# Fitting a nanobody to an ArsR/SmtB transcription factor

The surface this nanobody covers is made of two helical stretches and the loop between them. It offers a hydrophobic patch along one helix, a few acidic side chains, and glutamines that can donate or accept hydrogen bonds. It belongs to an ArsR/SmtB family transcription factor from Bacillaceae, and the sequence used may be just one domain of that protein.

Target sequence: MIEMNKQEQLNVIKKDFIDSQKVLLAIGDETRQAILLVLMETECQTGLRVGEITKQTHLSRPAVSHHLRILREAGIILMRKEGTKNLLHLKRSIMLNIHFYL

Starting nanobody: DVQLVESGGGVVQPGGSLRLSCVASGYTGRFSLMGWYRQAPGKEREKVAHILISGSTGYADSAKGRFTISRDESKNTVYLQMNSLRPEDTAAYYCRAFVLRTREAYWGQGTLVTVSS

This is the structural model for those sequences.
């Protein structure tokens, strides 16, 4: 953009703050942090199934599913289908920055 | 103190094979995952492979089909079988162990792999 008026510049700054705040709120929970750490440590896989996350975290399946939904809605993780498998993985842009929050 | 010691590195011709070992000592529990990373001269350290407590494994694209990670629970040891080695696999290879409960990561001191004719 060659030129932006002052209001347009303020709107960009506000959006960047809100986006950062959404991520911080979603990862502020200790349980969600454990899930994210597991996904970070397994980045070279295409993702993990819910059952694998429950094994690694020692959490109940309903609890893991609840937290995964929160992380997905915040745009932190994605789900990819591979045949009948639903694989959860970190969004790449989040992977590059998440160490600042954990 | 937890200590990870790698071994099995060396000089090998292209197309050759090596088996790396990593022995953990000073830890009585189970690591949540163990894995291998590598760092070539002038490059950043990159992930190669990992193995979860369940036995599930993952590989970087550069390693798929050529490398196999495995674990011996009775010896608290993780292995990396490297086949069809290429000059671009030349690097220091580091073992990593991770404990989710304490959020602690441990690194070995590395073992050098050189692939050259």
């Amino acid at each position: 953009m060659i030129e932006m008026n002052k209001q347009e510049q303020l709107n960009v700054i506000k959006k960047d703050f809100i986006d950062s705040q959404k991520v911080l709120l979603a990862i502020g929970d200790e349980t969600r942090q454990a899930i994210l750490l597991v996904l970070m440590e397994t980045e070279c896989q295409t993702g993990l199934r819910v059952g694998e996350i429950t094994k690694q975290t020692h959490l109940s399946r309903p609890a893991v599913s609840h937290h995964l939904r929160i992380l997905r809605e915040a745009g932190i993780i994605l789900m990819r289908k591979e045949g009948t498998k639903n694989l959860l993985h970190l969004k790449r842009s989040i992977m590059l920055n998440i160490h600042f929050y954990l | 103190d937890v200590q990870l010691v790698e071994s099995g590195g060396g000089v090998v011709q292209p197309g050759g094979s090596l088996r790396l070992s990593c022995v953990a000592s000073g830890y009585t529990g189970r690591f949540s995952l163990m894995g291998w990373y590598r760092q070539a001269p002038g490059k950043e350290r990159e992930k190669v492979a990992h193995i979860l407590i369940s036995g599930s494994t993952g590989y970087a694209d550069s390693a798929k089909g050529r490398f196999t990670i495995s674990r011996d629970e009775s010896k608290n040891t993780v292995y990396l079988q490297m086949n069809s080695l290429r000059p671009e696999d030349t690097a220091a290879y580091y073992c990593r162990a991770f404990v989710l409960r304490t959020r602690e990561a441990y690194w070995g001191q590395g073992t050098l792999v050189t692939v050259s004719s």

Residues are numbered sequentially along each chain, without an antibody numbering scheme. All structures and binding outcomes here are computed, and none has been measured. Each variant is built on the best design so far, the current lead, and compared with it.

1. The first swap is Leu33 to Val in the binder's CDR1, where the leucine rests against the target's Glu41. For this variant, predicted binding is higher, and it becomes the current lead. Valine keeps the Glu41 contact, and the binder's Phe98 now also reaches the target's Leu37. The shorter side chain may let neighboring CDR3 settle closer to the helix.

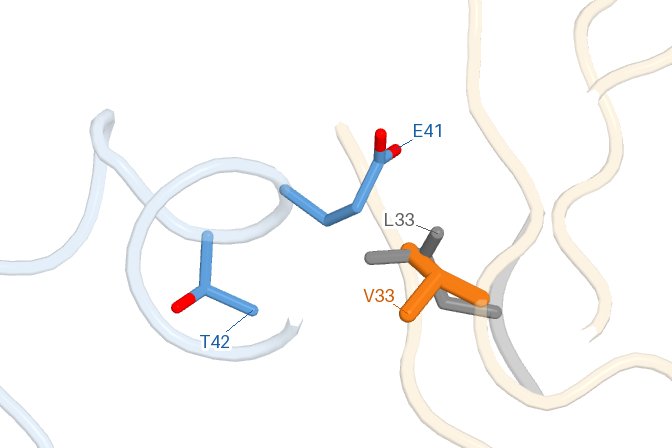
Leu33 to Val near the target's Glu41 and Thr42, with the old side chain gray, the new one orange and target residues blue. Dashes in these pictures mark polar contacts in a single prediction; the text goes by what most predictions agree on, which may be fewer bonds.

2. Ser54 in CDR2, which hydrogen bonds to the target's Glu52, goes to Tyr. The computed call is strongly unfavorable, and no reliable binding arrangement emerges. Tyrosine also has a hydroxyl, but carries it at the end of a large ring, probably too far out to replace serine's short link.

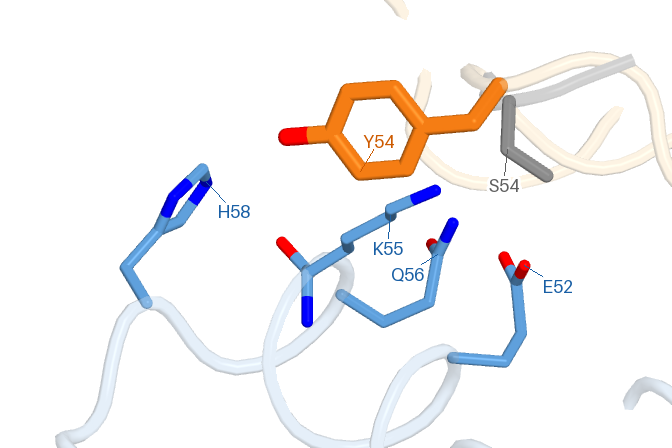
Ser54 to Tyr, laid onto the earlier pose, near the target's Glu52, Lys55, Gln56 and His58.

3. This variant combines Ile53 to Phe with Arg103 to Ser. Ile53 only grazes the target's Gln56, while Arg103, in CDR3, hydrogen bonds to the target's Gln33 and Glu30 backbone and lies along Leu37. With both swaps, we should expect much looser binding, and the model cannot place the nanobody with confidence. Serine is probably too short for arginine's job, and phenylalanine may crowd CDR2, but the effects cannot be separated.

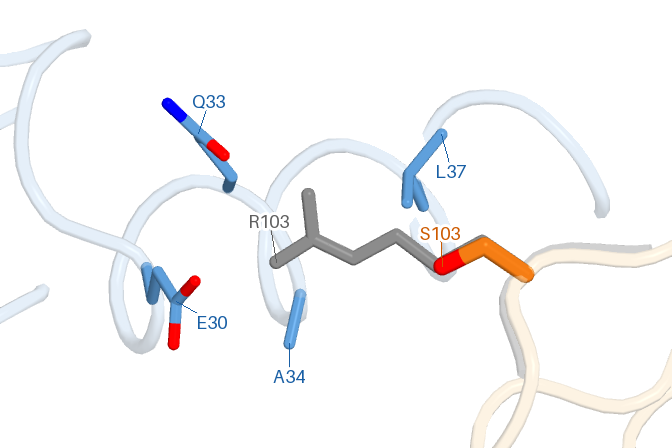
Arg103 to Ser, laid onto the earlier pose, beside the target's Glu30, Gln33, Ala34 and Leu37.

4. Ser32 in CDR1, lightly in contact with the target's Gln56, becomes Asp. This yields a binder predicted to grip far less firmly than the current lead, with no dependable pose. A carboxylate is costly to strip of water, and this spot may offer too little in return.

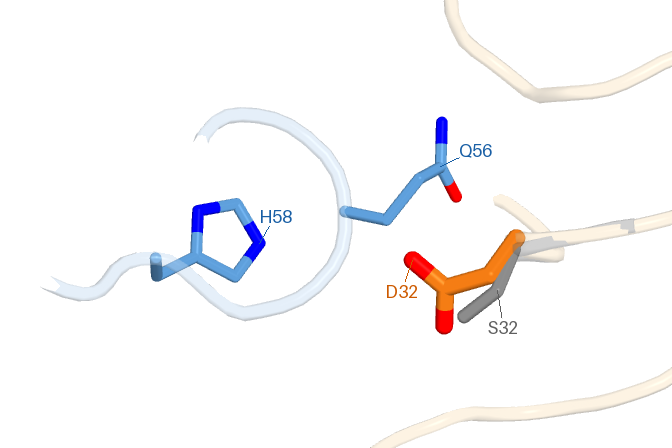
Ser32 to Asp, laid onto the earlier pose, near the target's Gln56 and His58.

5. Next is Ile53 to Asn, at the CDR2 position that skims the target's Gln56. There is reason to expect stronger binding, and this variant takes over as the current lead. Asn53 hydrogen bonds to Gln56, and the binder's Leu100 now touches that glutamine too. An amide likely suits this polar partner better than a hydrocarbon side chain does.

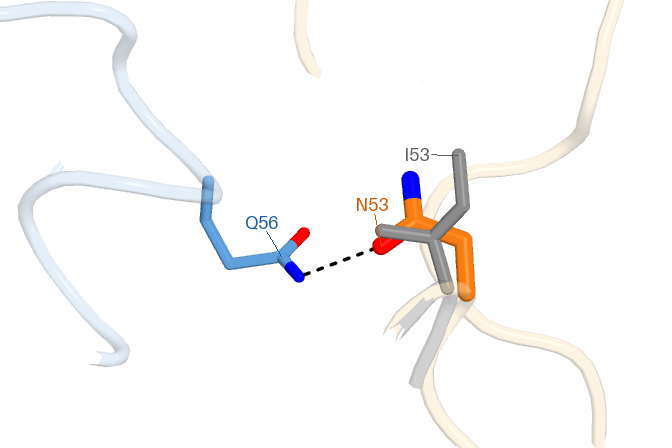
Ile53 to Asn beside the target's Gln56.

6. Glu104 to Thr changes a CDR3 residue with no lasting target contact. The prediction is a wash, so the current lead stays. Threonine does not engage the target either, which probably explains why losing the charge matters so little.

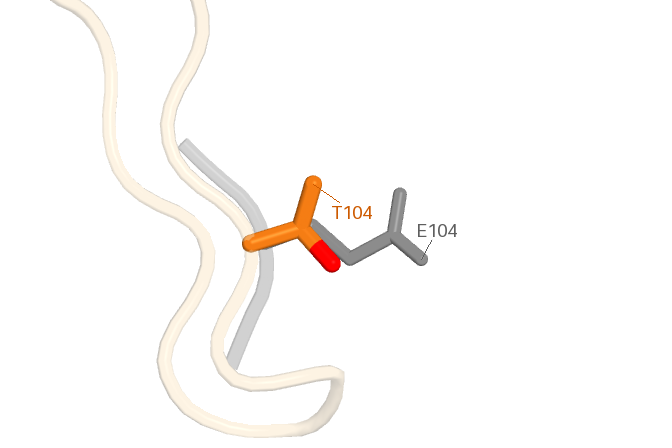
Glu104 to Thr, with no target residue close enough to draw.

7. Phe98 to Leu replaces the CDR3 ring that lies against the target's Leu37 and Glu41. Modelled binding is lower, and the swap is dropped. Leucine keeps both contacts and adds Val38, and some new contacts appear elsewhere. However, the binder's Leu100 loses the target's Thr57, and Arg103 loses its hydrogen bond to the Glu30 backbone. The ring may hold CDR3 in a shape that serves those neighbors.

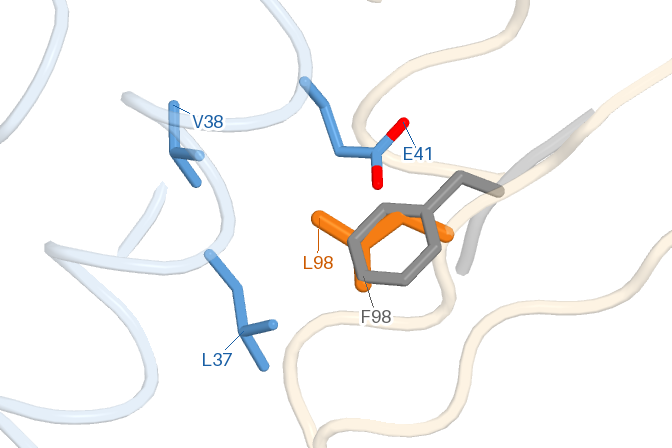
Phe98 to Leu against the target's Leu37, Val38 and Glu41.

8. CDR1 receives Arg30 to Ser and Ser32 to Asn together. Arg30 has no consistent target contact, and Ser32 just brushes the target's Gln56. The computed verdict is favorable, and both swaps enter the current lead. Asn32 hydrogen bonds to Gln56, Ser30 stays out of contact, and the binder's Leu100 gives up its touch on Gln56. The new bond is a plausible explanation, though neither swap is tested alone.

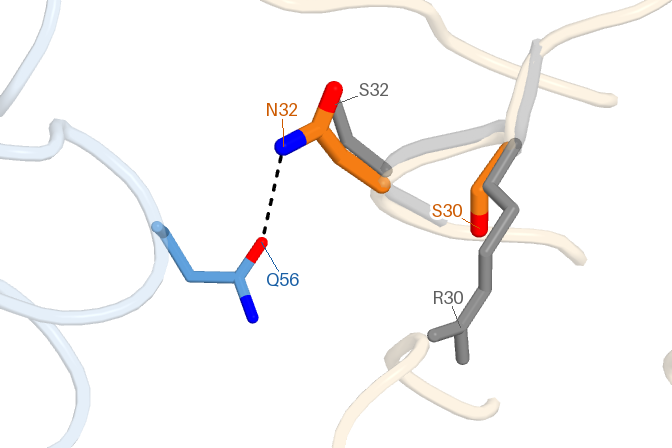
Ser32 to Asn and Arg30 to Ser, shown with the target's Gln56.

9. Asn32 to Asp alters the binder side chain now hydrogen bonded to the target's Gln56. If we introduce it, the model gives much looser binding and no trustworthy complex. The shape is almost unchanged, but a neutral hydrogen bond donor becomes a charged acceptor. Together with variant 4, this suggests that negative charge fits poorly here.

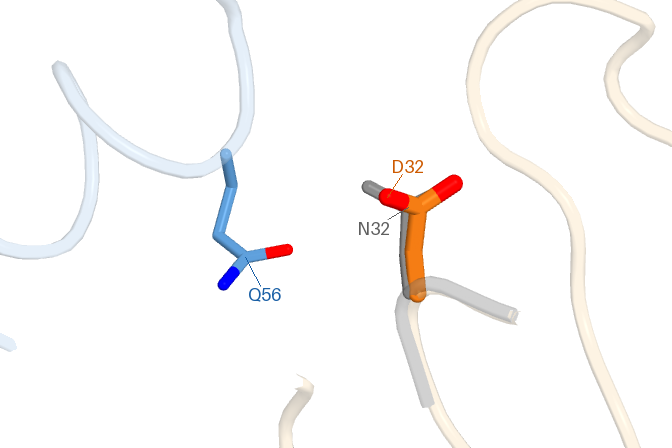
Asn32 to Asp, laid onto the earlier pose, beside the target's Gln56.

10. The binder's Ser56, a CDR2 residue that hydrogen bonds to the target's Gln45, goes to Glu. The result is predicted to hold the target about as firmly as the current lead, and is not kept. Glutamate preserves the Gln45 bond and forms a salt bridge with the target's Arg49, but also presses against the target's negatively charged Glu52. Attraction and repulsion may roughly cancel.

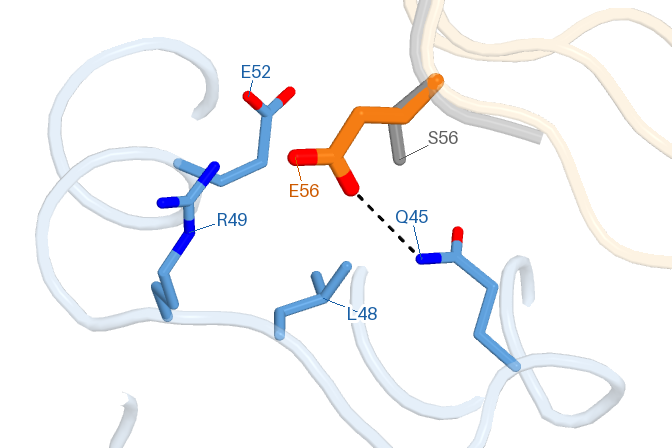
Ser56 to Glu among the target's Gln45, Leu48, Arg49 and Glu52.

11. Gly58 to Leu is paired with Arg96 to Asp. The glycine, in CDR2, sits at the edge of the target's Cys44 and Gln45, and the arginine, in CDR3, forms a salt bridge with the target's Glu41. Binding is expected to be far weaker, and no convincing pose is found. Aspartate would put like charges face to face, while leucine may collide with the target's loop. Either could be responsible.

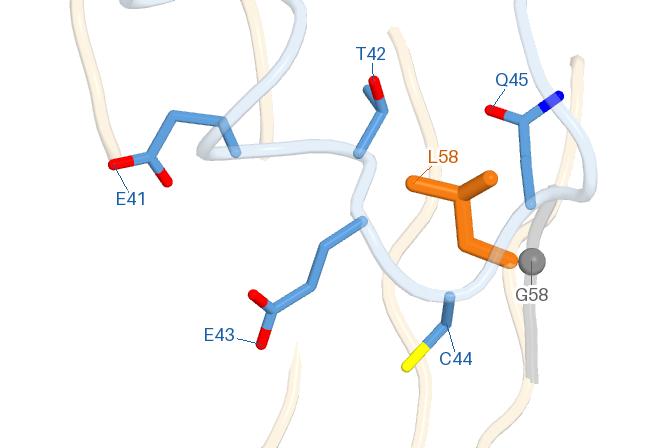
Gly58 to Leu, laid onto the earlier pose, beside the target's loop from Glu41 to Gln45.

12. Arg101 to Lys changes a CDR3 side chain that has no regular partner on the target. This is likely a wash, and the current lead stands. Lysine keeps the positive charge and likewise stays off the target, so little change makes sense.

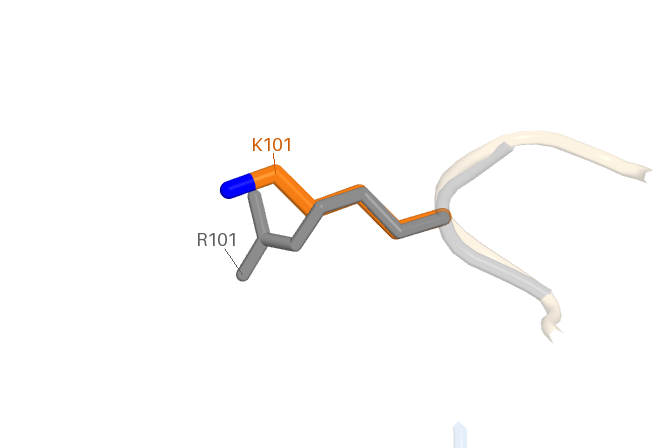
Arg101 to Lys, with no target residue within drawing range.

13. Arg101 to Lys returns, now with Thr102 to Tyr, and neither original residue holds a contact with the target. Predicted binding is steady, and the pair is set aside. Neither replacement finds a partner. Since the lysine alone made little difference, the tyrosine appears to be tolerated without adding anything.

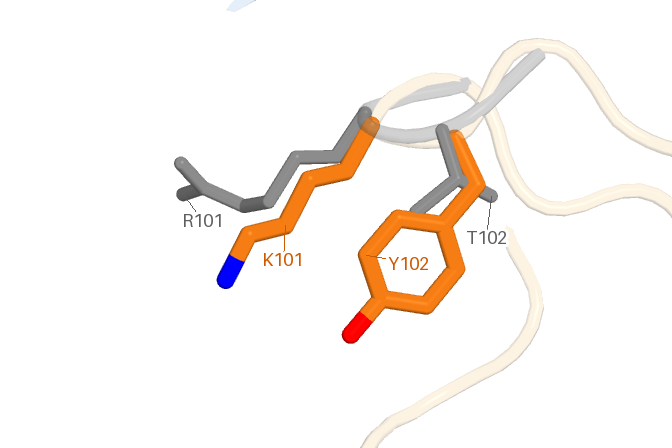
Arg101 to Lys and Thr102 to Tyr, with no target residue near enough to show.

14. In CDR2, Ser56 to Leu and Gly58 to Leu replace a hydrogen bond partner of the target's Gln45 and a residue that skirts Cys44 and Gln45. The computed assessment is very unfavorable, with no well-defined complex. Leucine cannot make serine's bond, and both swaps add bulk by the target's loop. Gly58 to Leu, shared with variant 11, is a suspect, but it never appears alone.

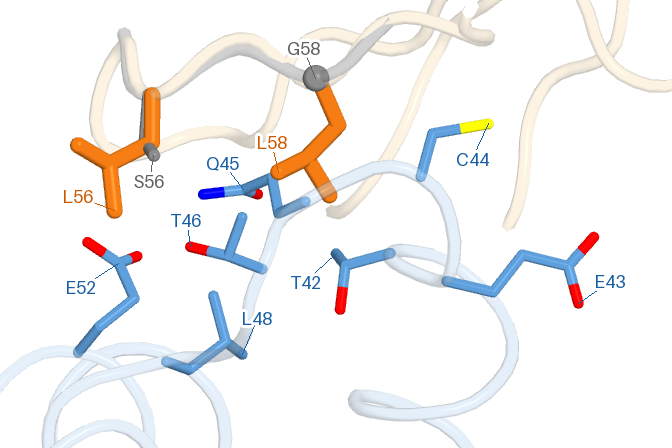
Gly58 to Leu and Ser56 to Leu, laid onto the earlier pose, near the target's Thr42, Cys44, Gln45 and Glu52.

15. Phe98 to Asn revisits the CDR3 ring resting on the target's Leu37 and Glu41. The model points to much looser binding and cannot settle on a pose. Phenylalanine, leucine and asparagine fare progressively worse here, suggesting that the position needs a broad hydrophobic surface.

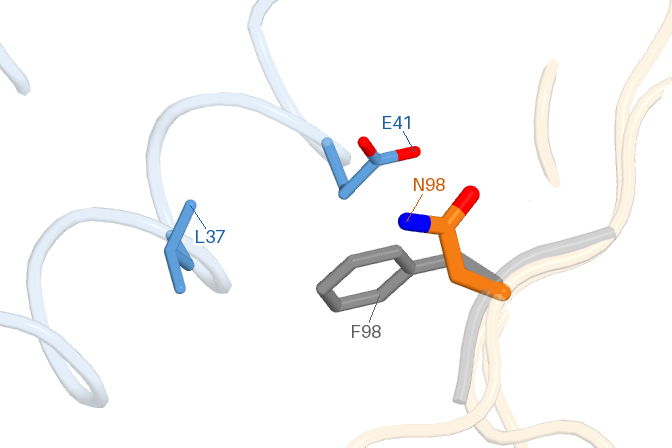
Phe98 to Asn, laid onto the earlier pose, by the target's Leu37 and Glu41.

16. Val99 to Leu enlarges a CDR3 residue with no persistent target contact. This yields a binder expected to grip about as firmly as the current lead, which remains in place. Leu99 also misses the target, presumably because it points away while its neighbors Phe98 and Leu100 point in.

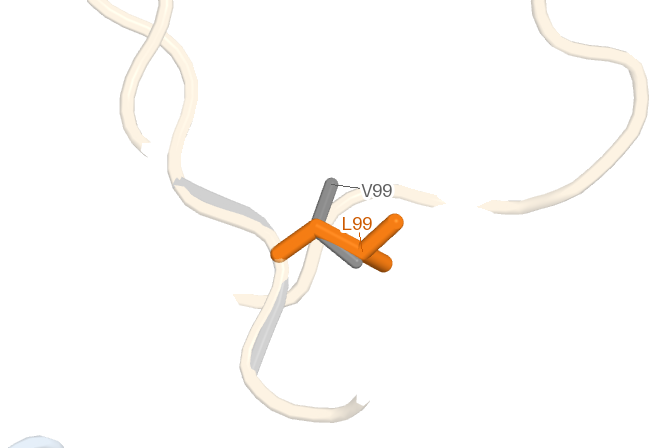
Val99 to Leu, with no target residue close enough to appear.

17. Asn32 to His puts a ring in place of the CDR1 amide bonded to the target's Gln56. There is reason to expect far weaker binding, and the predicted placement becomes unreliable. Histidine can hydrogen bond, but may be too bulky or rigid for a spot that accommodates serine and asparagine.

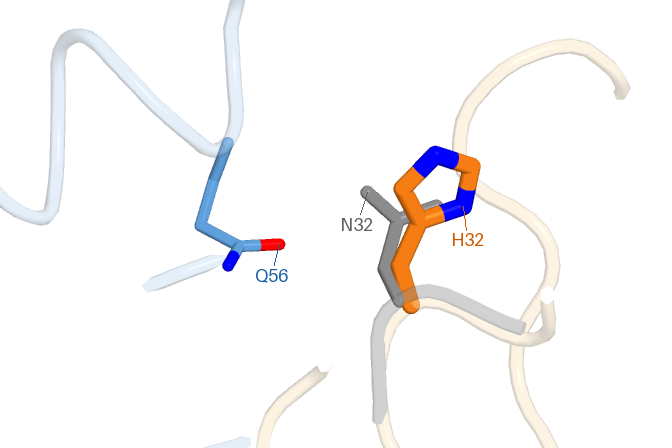
Asn32 to His, laid onto the earlier pose, next to the target's Gln56.

18. Leu52 to Phe comes with Leu100 to Asp. The binder's Leu52 nestles against the target's Thr42, Glu52 and Gln56, and Leu100 covers the target's Ala34, Leu37, Val38 and Thr57. The prediction is a major setback, with no credible docking. Aspartate would bury a charge in a largely hydrophobic patch, and phenylalanine may overfill its space, though their shares are unknown.

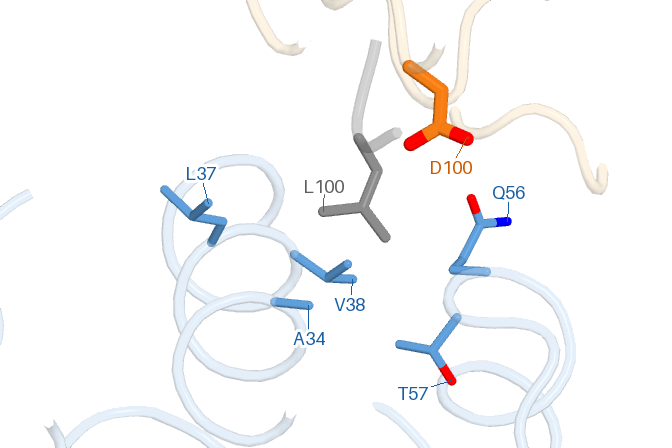
Leu100 to Asp, laid onto the earlier pose, among the target's Ala34, Leu37, Val38, Gln56 and Thr57.

The best design overall is variant 8, which carries Arg30 to Ser, Ser32 to Asn, Leu33 to Val and Ile53 to Asn. It is predicted to bind far better than the starting nanobody, with a confidently modelled interface.

Final nanobody: DVQLVESGGGVVQPGGSLRLSCVASGYTGSFNVMGWYRQAPGKEREKVAHILNSGSTGYADSAKGRFTISRDESKNTVYLQMNSLRPEDTAAYYCRAFVLRTREAYWGQGTLVTVSS

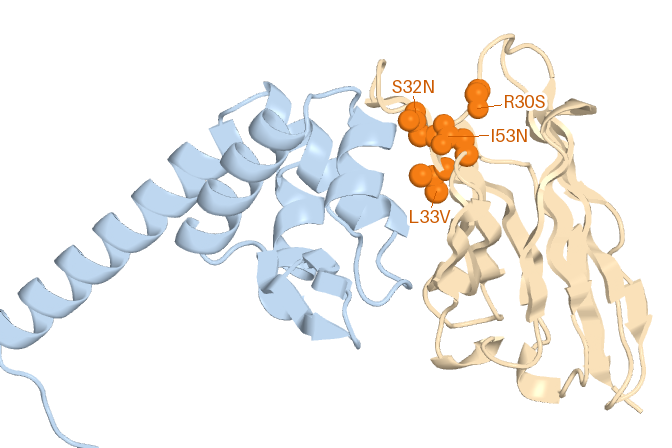
The whole final complex, with the target pale blue, the binder pale orange and the side chains that differ from the start as orange spheres.

So what does this target want? On the helix carrying its Ala34, Leu37, Val38 and Glu41, the predictions favor hydrophobic cover from the binder: an aromatic ring at 98, leucine at 100 and a compact valine at 33. Binder arginines flank that cover, with Arg96 pairing with the target's Glu41 and Arg103 reaching its Glu30 and Gln33.

Around the target's Gln56 and Glu52, the predictions favor small, neutral hydrogen bonding side chains, namely asparagine at binder positions 32 and 53 and serine at 54, with Leu52 packed alongside. The binder's His50 and Ser56 bond to the target's Gln45, and framework Lys47 bonds to its Glu41 backbone, although His50 and Lys47 are never varied.

The clearest things to avoid are aspartate or histidine at binder position 32, tyrosine at 54, and smaller or polar replacements for Phe98. Paired swaps also caution, less certainly, against bulk at 58, acids at 96 or 100, and shortening Arg103. The swaps tried at 99, 101, 102 and 104, which stay clear of the target, leave predicted binding about where it was.